# Mutating a nanobody against a YCII-related domain

The target is a YCII-related domain-containing protein from Micrococcales, and the chain used here may be just one domain of it. Its site runs across several strands and the adjoining loops and helical surface, mixing hydrophobic side chains, acidic groups and accessible backbone.

Target sequence: MTTYAVTYVYDARSAERDTHRPAHRGFLAGLYAAGVLLASGPVADGDMQGALLIIEAGSAEKVAAILDTDPFAVNDLVADRAITEWAVVFGPWSS

Starting nanobody (VHH) sequence: QLQLVESGGGLVQPGGSLRLSCEASGFTVGYHRTGWYRQAPGKQRELVAYIIWLDRTKYADSVKGRFTISRDNAKNTVYLQMNSLRPEDTAIYYCAKDSGLSYSLKFDYWGKGTPVTVSS

A model of the two together, with the target as the first chain:
């Protein structure tokens, strides 16, 4: 199992994201309960809106397959996504 | 280990075409922002085109309608199809990737480049 840092970049459609946010949060809560999602939260820097997700999976391909079912992804509300292997050295998930 | 290897550059006449290839290893091109920069002699390196998740693309104004970026995930390769080439397209072309951890467009890793010369 490998840890991945996933970045979401959103566009300006905050009202449409708000409509789908309950389903999105339910999706993440299910992943968290299953031990797949280790952490997540919104990111903002000036006008940029986005998210960071920390996911444990067997491959980046599996991370992508899981996140393709995110209600935000299904509804085309994620403008950009990147999946990066993250070698945890210090933190609650370090070995 | 991260590696970007460009190929397909060369000498071509104005109005001609070239296809550049960038073979990546150490990461998956479909999960990162990947693009092409170019640097003409005496000029700063400039962004030409990039491709992100879901094959969304963007181009510099100077190449719109003439250049097409694409990728083949099975070959872990990004392409730049360059049509209607002009002498001002003469440059070293670099494949680039960002770290995946930036929320802004910052390409921080480059290959060695492939030279393109457009001259009669």
């Amino acid at each position: 199992m490998t840890t991945y840092a996933v970045t979401y970049v959103y566009d300006a459609r905050s009202a449409e994201r708000d409509t789908h946010r309950p389903a999105h949060r339910g999706f993440l809560a299910g992943l968290y309960a299953a031990g797949v999602l280790l952490a997540s939260g919104p990111v903002a820097d000036g006008d940029m809106q986005g998210a960071l997700l920390i996911i444990e999976a067997g491959s980046a391909e599996k991370v992508a397959a899981i996140l393709d079912t995110d209600p935000f992804a299904v509804n085309d509300l994620v403008a950009d996504r990147a999946i990066t292997e993250w070698a945890v050295v210090f933190g609650p998930w370090s070995s | 280990q991260l590696q970007l290897v460009e190929s397909g550059g060369g000498l071509v006449q104005p109005g001609g075409s070239l296809r550049l290839s960038c073979e990546a290893s150490g990461f998956t091109v479909g999960y990162h922002r990947t693009g092409w920069y170019r640097q003409a002699p005496g000029k700063q390196r400039e962004l030409v085109a990039y491709i992100i998740w879901l094959d969304r693309t963007k181009y510099a104004d100077s190449v719109k309608g003439r250049f097409t970026i694409s990728r083949d995930n099975a070959k872990n390769t990004v392409y730049l199809q360059m049509n209607s080439l002009r002498p001002e397209d003469t440059a070293i072309y670099y494949c680039a990737k960002d770290s995946g951890l930036s929320y802004s467009l910052k390409f921080d890793y480059w290959g060695k480049g492939t030279p393109v010369t457009v001259s009669s």

Numbering is sequential along each chain and follows no antibody scheme. In the nanobody's CDR1, Y31 lies against a target helix, H32 hydrogen-bonds to the backbone of target I83, and R33 pairs with target D80. In CDR2, I52, W53 and R56 meet the target between D76 and R81. CDR3 reaches target T7 and T84 and rests Y103 among target residues including V43 and M48.

Nothing here has been assayed: the structures and all effects on binding are model predictions. Each variant is built from, and compared with, the best nanobody so far, the incumbent.

## 1. Positions 33 and 99

The variant with R to Q at position 33 and S to R at position 99 shows far poorer predicted binding. In the incumbent, R33 forms a salt bridge with target D80, and the S99 backbone hydrogen-bonds to target T84. The variant cannot be placed reliably. Losing the charge pair is a plausible cause, but either mutation could be responsible.

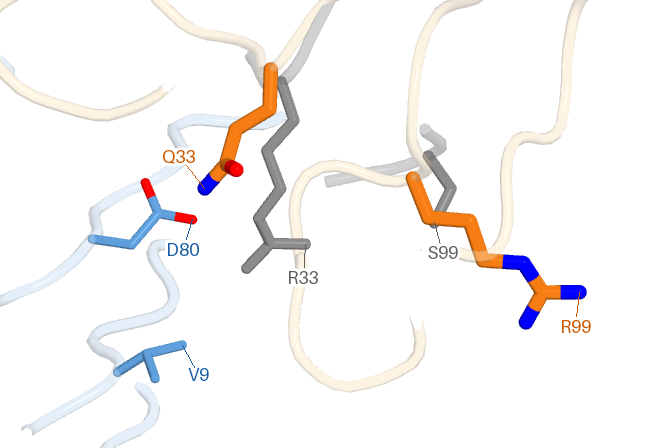
R to Q at position 33 and S to R at position 99, overlaid on the incumbent's pose, with old side chains gray, new ones orange and target V9 and D80 blue. Each close-up shows one of several predicted models, with close polar atoms joined by dashes; the text follows the consensus of the predictions, so the two can differ.

## 2. Positions 32 and 103

Introduce H to Y at position 32 and Y to L at position 103, and what you get is a decline in predicted binding. The incumbent's H32 and Y103 hydrogen-bond to the target backbone at I83 and A51 respectively, and Y103 lies against target T7, Y8, V43, M48 and A51. The new pose is uncertain, and the two effects cannot be separated here.

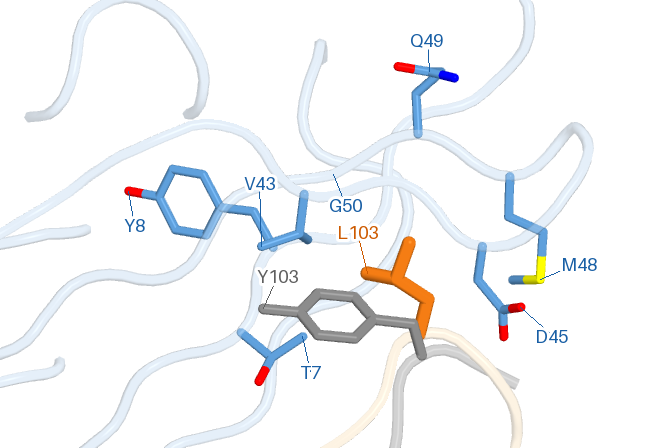
Y to L at position 103, with target T7, Y8, V43 and M48.

## 3. Positions 31 and 33

Against the target, the variant with Y to H at position 31 and R to G at position 33 is predicted to perform far worse than the incumbent. Y31 ordinarily covers target A60, E61, A64 and I83. Histidine offers a smaller ring, and glycine cannot pair with target D80. Both losses may matter, though there is no dependable pose to check.

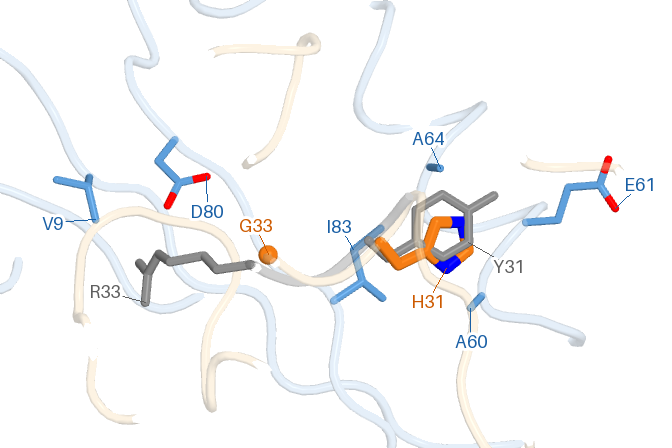
Y to H at position 31 and R to G at position 33, overlaid on the incumbent's pose near target A60, A64, D80 and I83.

## 4. Positions 54 and 104

The variant with L to K at position 54 and S to R at position 104 shows far better predicted binding. Neither original residue keeps a steady hold on the target. Now K54 forms a salt bridge with target D76, while R104 pairs with target D45 and D47 and hydrogen-bonds to the D45 backbone. Placing positive charge beside acidic loops probably helps, although each mutation's share is unknown. This variant becomes the incumbent.

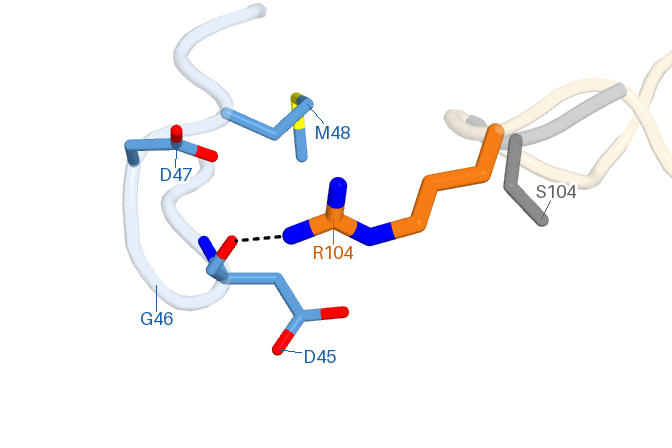
S to R at position 104, beside target D45, G46, D47 and M48.

## 5. Position 33

Introduce R to Y at position 33 and you get a steep decline in predicted binding. R33 both leans on target D80 and pairs with its charge, whereas the tyrosine variant has no trustworthy pose. This single mutation isolates the position, suggesting that a bulky neutral side chain cannot replace the salt bridge.

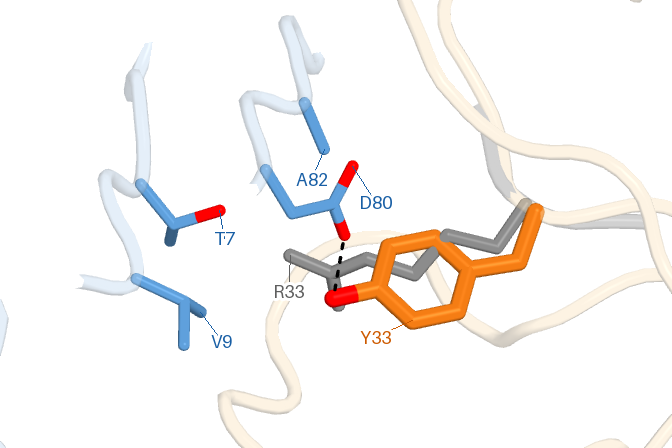
R to Y at position 33, near target T7, V9, D80 and A82.

## 6. Position 53

With W to Q at position 53, the nanobody is expected to perform far worse than the incumbent. The W53 indole spreads over target V78, D80 and R81. Where the glutamine variant sits is unclear, but a flexible polar side chain probably cannot supply that broad packing surface.

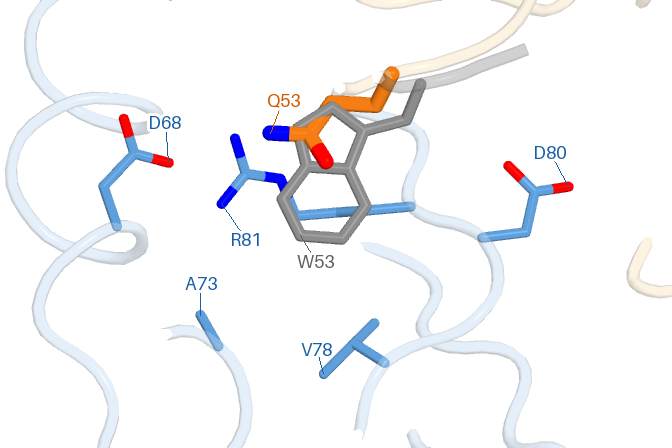
W to Q at position 53, with target V78, D80 and R81.

## 7. Position 52

The variant with I to T at position 52 shows poorer predicted binding. Both side chains rest against target D80, so the contacts do not explain the decline. The smaller, more polar threonine may simply fill the space less well.

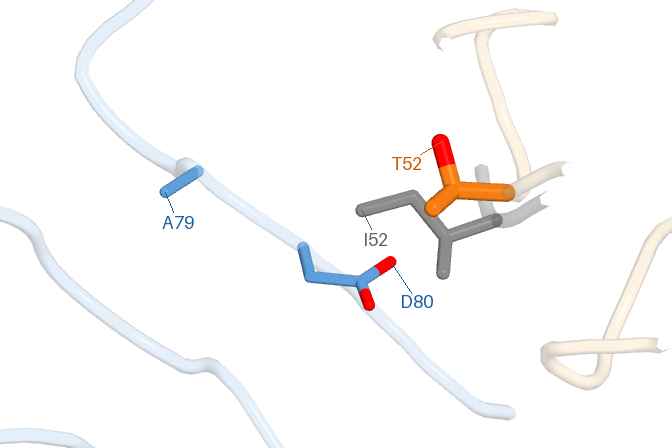
I to T at position 52, beside target A79 and D80.

## 8. Positions 31 and 32

Introduce Y to R at position 31 and H to N at position 32, and modelled binding declines. R31 still touches target A60, but loses tyrosine's packing against E61, A64 and I83 and its backbone hydrogen bond with I83. H32 bonds to target T84 in this incumbent, while N32 finds no lasting partner. CDR1 appears to loosen at both positions.

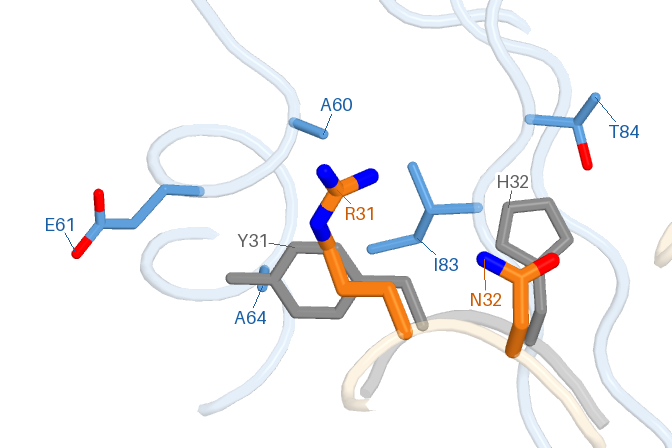
Y to R at position 31 and H to N at position 32, with target A60, E61, A64, I83 and T84.

## 9. Positions 52 and 53

Against the target, the variant with I to T at position 52 and W to F at position 53 is predicted to fare worse than the incumbent. F53 keeps tryptophan's packing partners, T52 adds a hydrogen bond to target D80, and K54 gains one to the backbone of target A73. These contacts do not account for the loss. Threonine is already unfavorable alone, so phenylalanine's effect remains open.

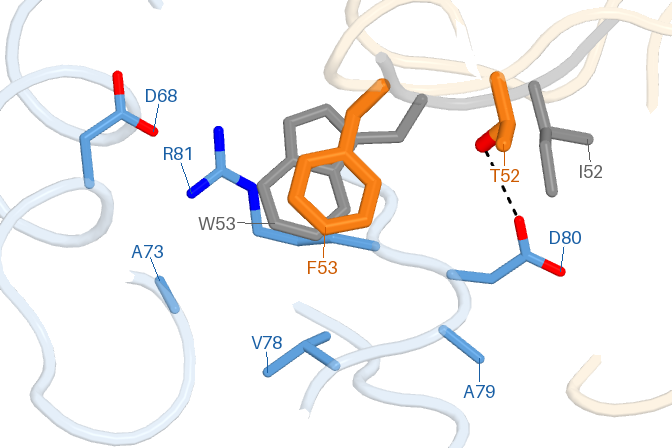
I to T at position 52 and W to F at position 53, near target A73, V78, D80 and R81.

## 10. Position 103

The variant with Y to L at position 103 shows better predicted binding. Leucine gives up tyrosine's contacts with target T7, Y8, V9 and A51, including the hydrogen bond, and settles against V43, A44, D45, M48, Q49 and G50. The nanobody's R104 gains packing against target D45 and M48, and its R33 shifts its packing from target D80 to A82 while keeping the salt bridge.

A compact hydrophobic side chain seems to seat CDR3 better here, and the mutation is carried into the new incumbent. That casts suspicion on Y32 in variant 2, although the background differs.

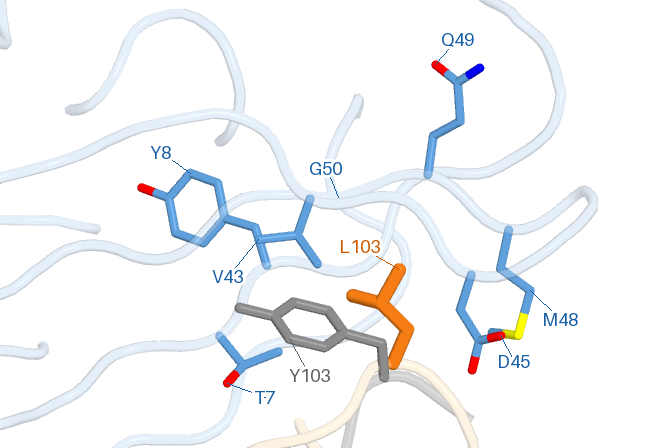
Y to L at position 103, among target V43, D45, M48, Q49 and G50.

## 11. Positions 100 and 103

Introduce G to T at position 100 and L to Q at position 103, and the result is a large drop in predicted binding. T100 loses glycine's backbone hydrogen bond to target T7. Q103 bonds to the backbone of target Y8, but puts a polar amide among target V9, V43, M48 and G50. Crowding at 100 and a poorer hydrophobic match at 103 are both plausible.

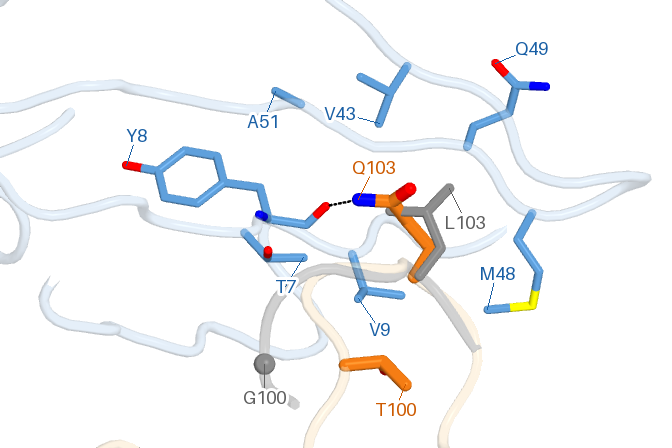
G to T at position 100 and L to Q at position 103, with target T7, Y8, V43 and M48.

## 12. Positions 53 and 104

The variant with W to Y at position 53 and R to Y at position 104 is predicted to perform on par with the incumbent. Y53 still covers target V78, D80 and R81. Y104 loses the salt bridge to target D45, yet keeps the hydrogen bond to its backbone and the packing against D45 and M48. Charge at 104 may therefore be dispensable here, unless the mutations offset each other. Neither is carried forward.

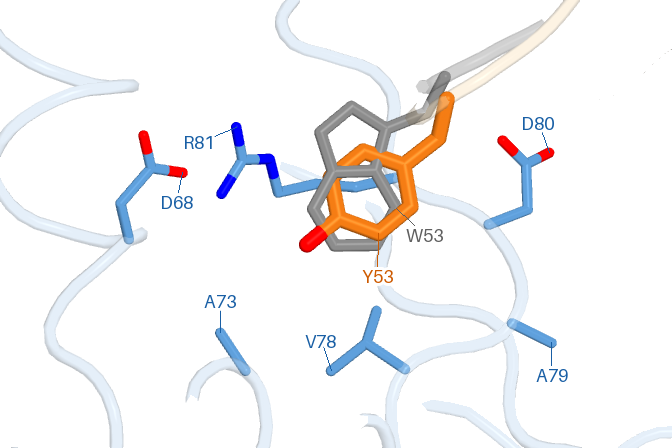
W to Y at position 53, beside target V78, D80 and R81.

## 13. Positions 32 and 53

The variant with H to Y at position 32 and W to F at position 53 shows poorer computed binding. Y32 trades histidine's hydrogen bond to target T84 for bonds to the backbone of I83 and E85, and lies against I83 and T84. F53 keeps tryptophan's partners. The contacts offer no clear explanation, and although both mutations appear in earlier unfavorable pairs, neither is isolated.

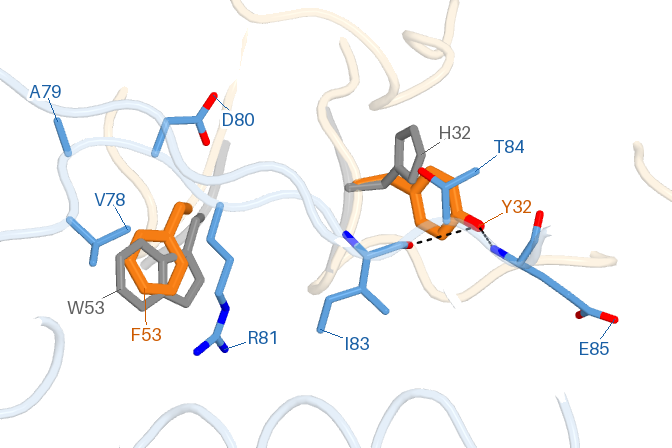
H to Y at position 32 and W to F at position 53, with target V78, R81, I83, T84 and E85.

## 14. Position 56

Introduce R to Y at position 56 and what you get is weaker predicted binding. R56 forms a salt bridge with target D76 and hydrogen-bonds to the backbone of target A79, while tyrosine only grazes them. The cost could come from losing those bonds or from accommodating the ring.

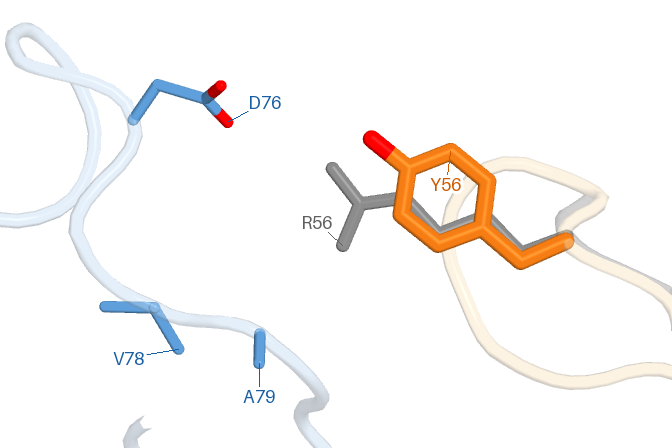
R to Y at position 56, near target D76, V78 and A79.

## 15. Position 56

Against the target, the variant with R to H at position 56 is expected to do about as well as the incumbent. Histidine also loses both of arginine's bonds, merely brushing target A79. Their loss alone therefore seems insufficient to explain the tyrosine result, and the larger ring may be harder to accommodate. The incumbent keeps R56.

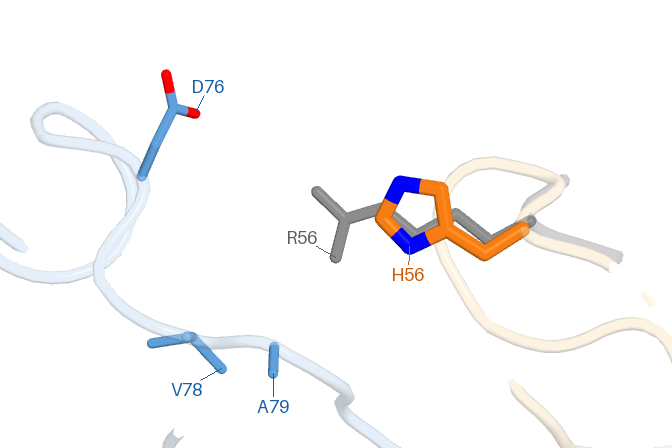
R to H at position 56, near target D76, V78 and A79.

## 16. Position 100

The variant with G to E at position 100 shows far poorer predicted binding. The backbone hydrogen bond to target T7 survives, and glutamate now touches target A82. Meanwhile the nanobody's R33 loses its contact with A82, and its H32 switches from target T84 to the I83 backbone. Both shifts also accompany T100 in variant 11, suggesting that a side chain here disturbs CDR1. Negative charge may further penalize binding to this acidic site.

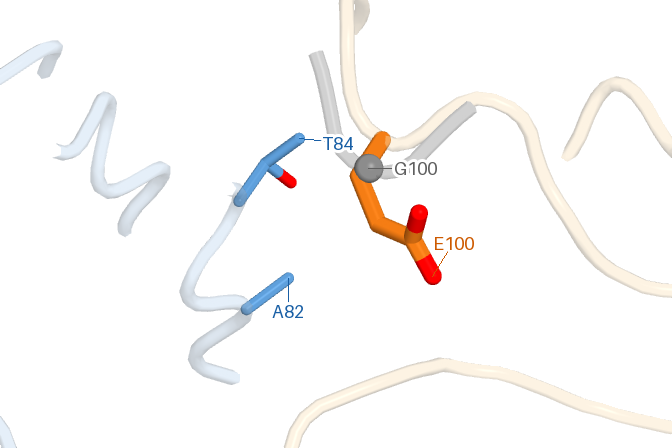
G to E at position 100, with target A82 and T84.

## 17. Positions 31 and 53

Introduce Y to F at position 31 and W to N at position 53, and predicted binding falls sharply. F31 reproduces tyrosine's contacts. N53 makes a backbone hydrogen bond to target D80 but abandons the packing across V78, D80 and R81. Given variant 6, the missing ring at 53 is the likelier cause, though F31 may contribute.

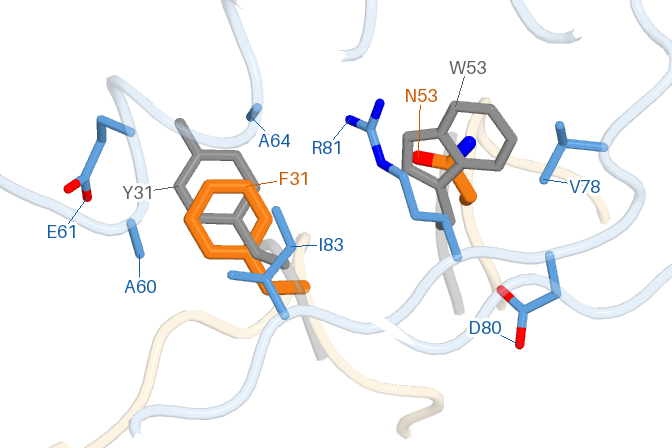
Y to F at position 31 and W to N at position 53, with target A60, A64, V78, D80 and R81.

## 18. Positions 31 and 103

The variant with Y to A at position 31 and L to H at position 103 is predicted to perform far worse than the incumbent. A31 holds on to target I83 but no longer reaches the helix. H103 returns to tyrosine-like contacts, including the bond to the backbone of target A51. The nanobody's R104 loses its packing, and its G100 switches from target T7 to T84. Either mutated loop could account for the decline.

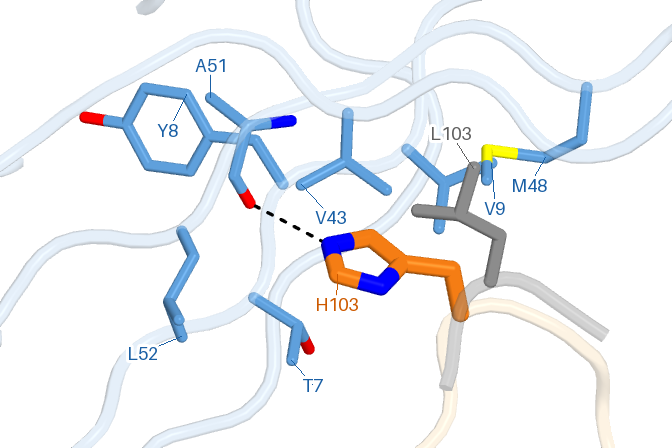
L to H at position 103, among target T7, V9, V43, M48 and A51.

## The best design and what the target favors

The best design is variant 10, carrying L to K at position 54, Y to L at position 103 and S to R at position 104. Its interface is confidently modelled, and its predicted binding is far better than that of the start.

Final sequence: QLQLVESGGGLVQPGGSLRLSCEASGFTVGYHRTGWYRQAPGKQRELVAYIIWKDRTKYADSVKGRFTISRDNAKNTVYLQMNSLRPEDTAIYYCAKDSGLSLRLKFDYWGKGTPVTVSS

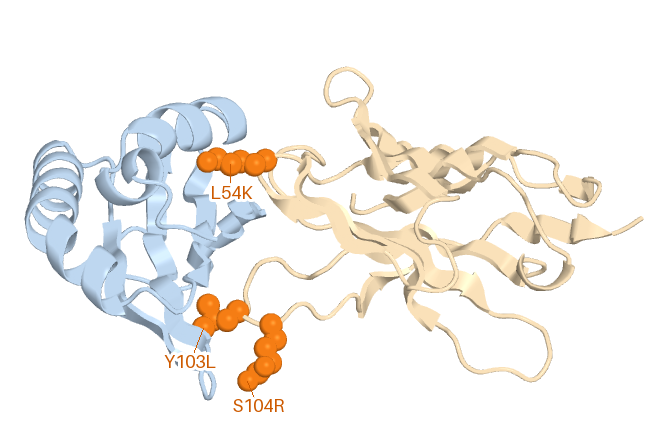
The whole final complex, with the target pale blue, the nanobody pale orange and side chains that differ from the start as orange spheres.

The predictions most clearly favor a nanobody with arginine at 33 against target D80, a broad aromatic side chain at 53 across target V78, D80 and R81, and glycine at 100 beside target T7. Tryptophan serves at 53, and tyrosine may too. They also prefer isoleucine to threonine at 52, and leucine to tyrosine at 103, by target V43 and M48. An aromatic ring at 31 against the helix and histidine at 32 look useful, on the evidence of paired mutations only.

Toward the target's acidic loops, the predictions favor the nanobody's K54 and R104 as a pair, but not every salt bridge appears necessary: histidine is tolerated at 56, as is tyrosine at 104 alongside Y53. They argue against removing the charge at 33, putting a polar amide at 53, adding a side chain at 100, or placing tyrosine at 56. Nor do they reliably reward extra hydrogen bonds, especially where these come at the expense of packing.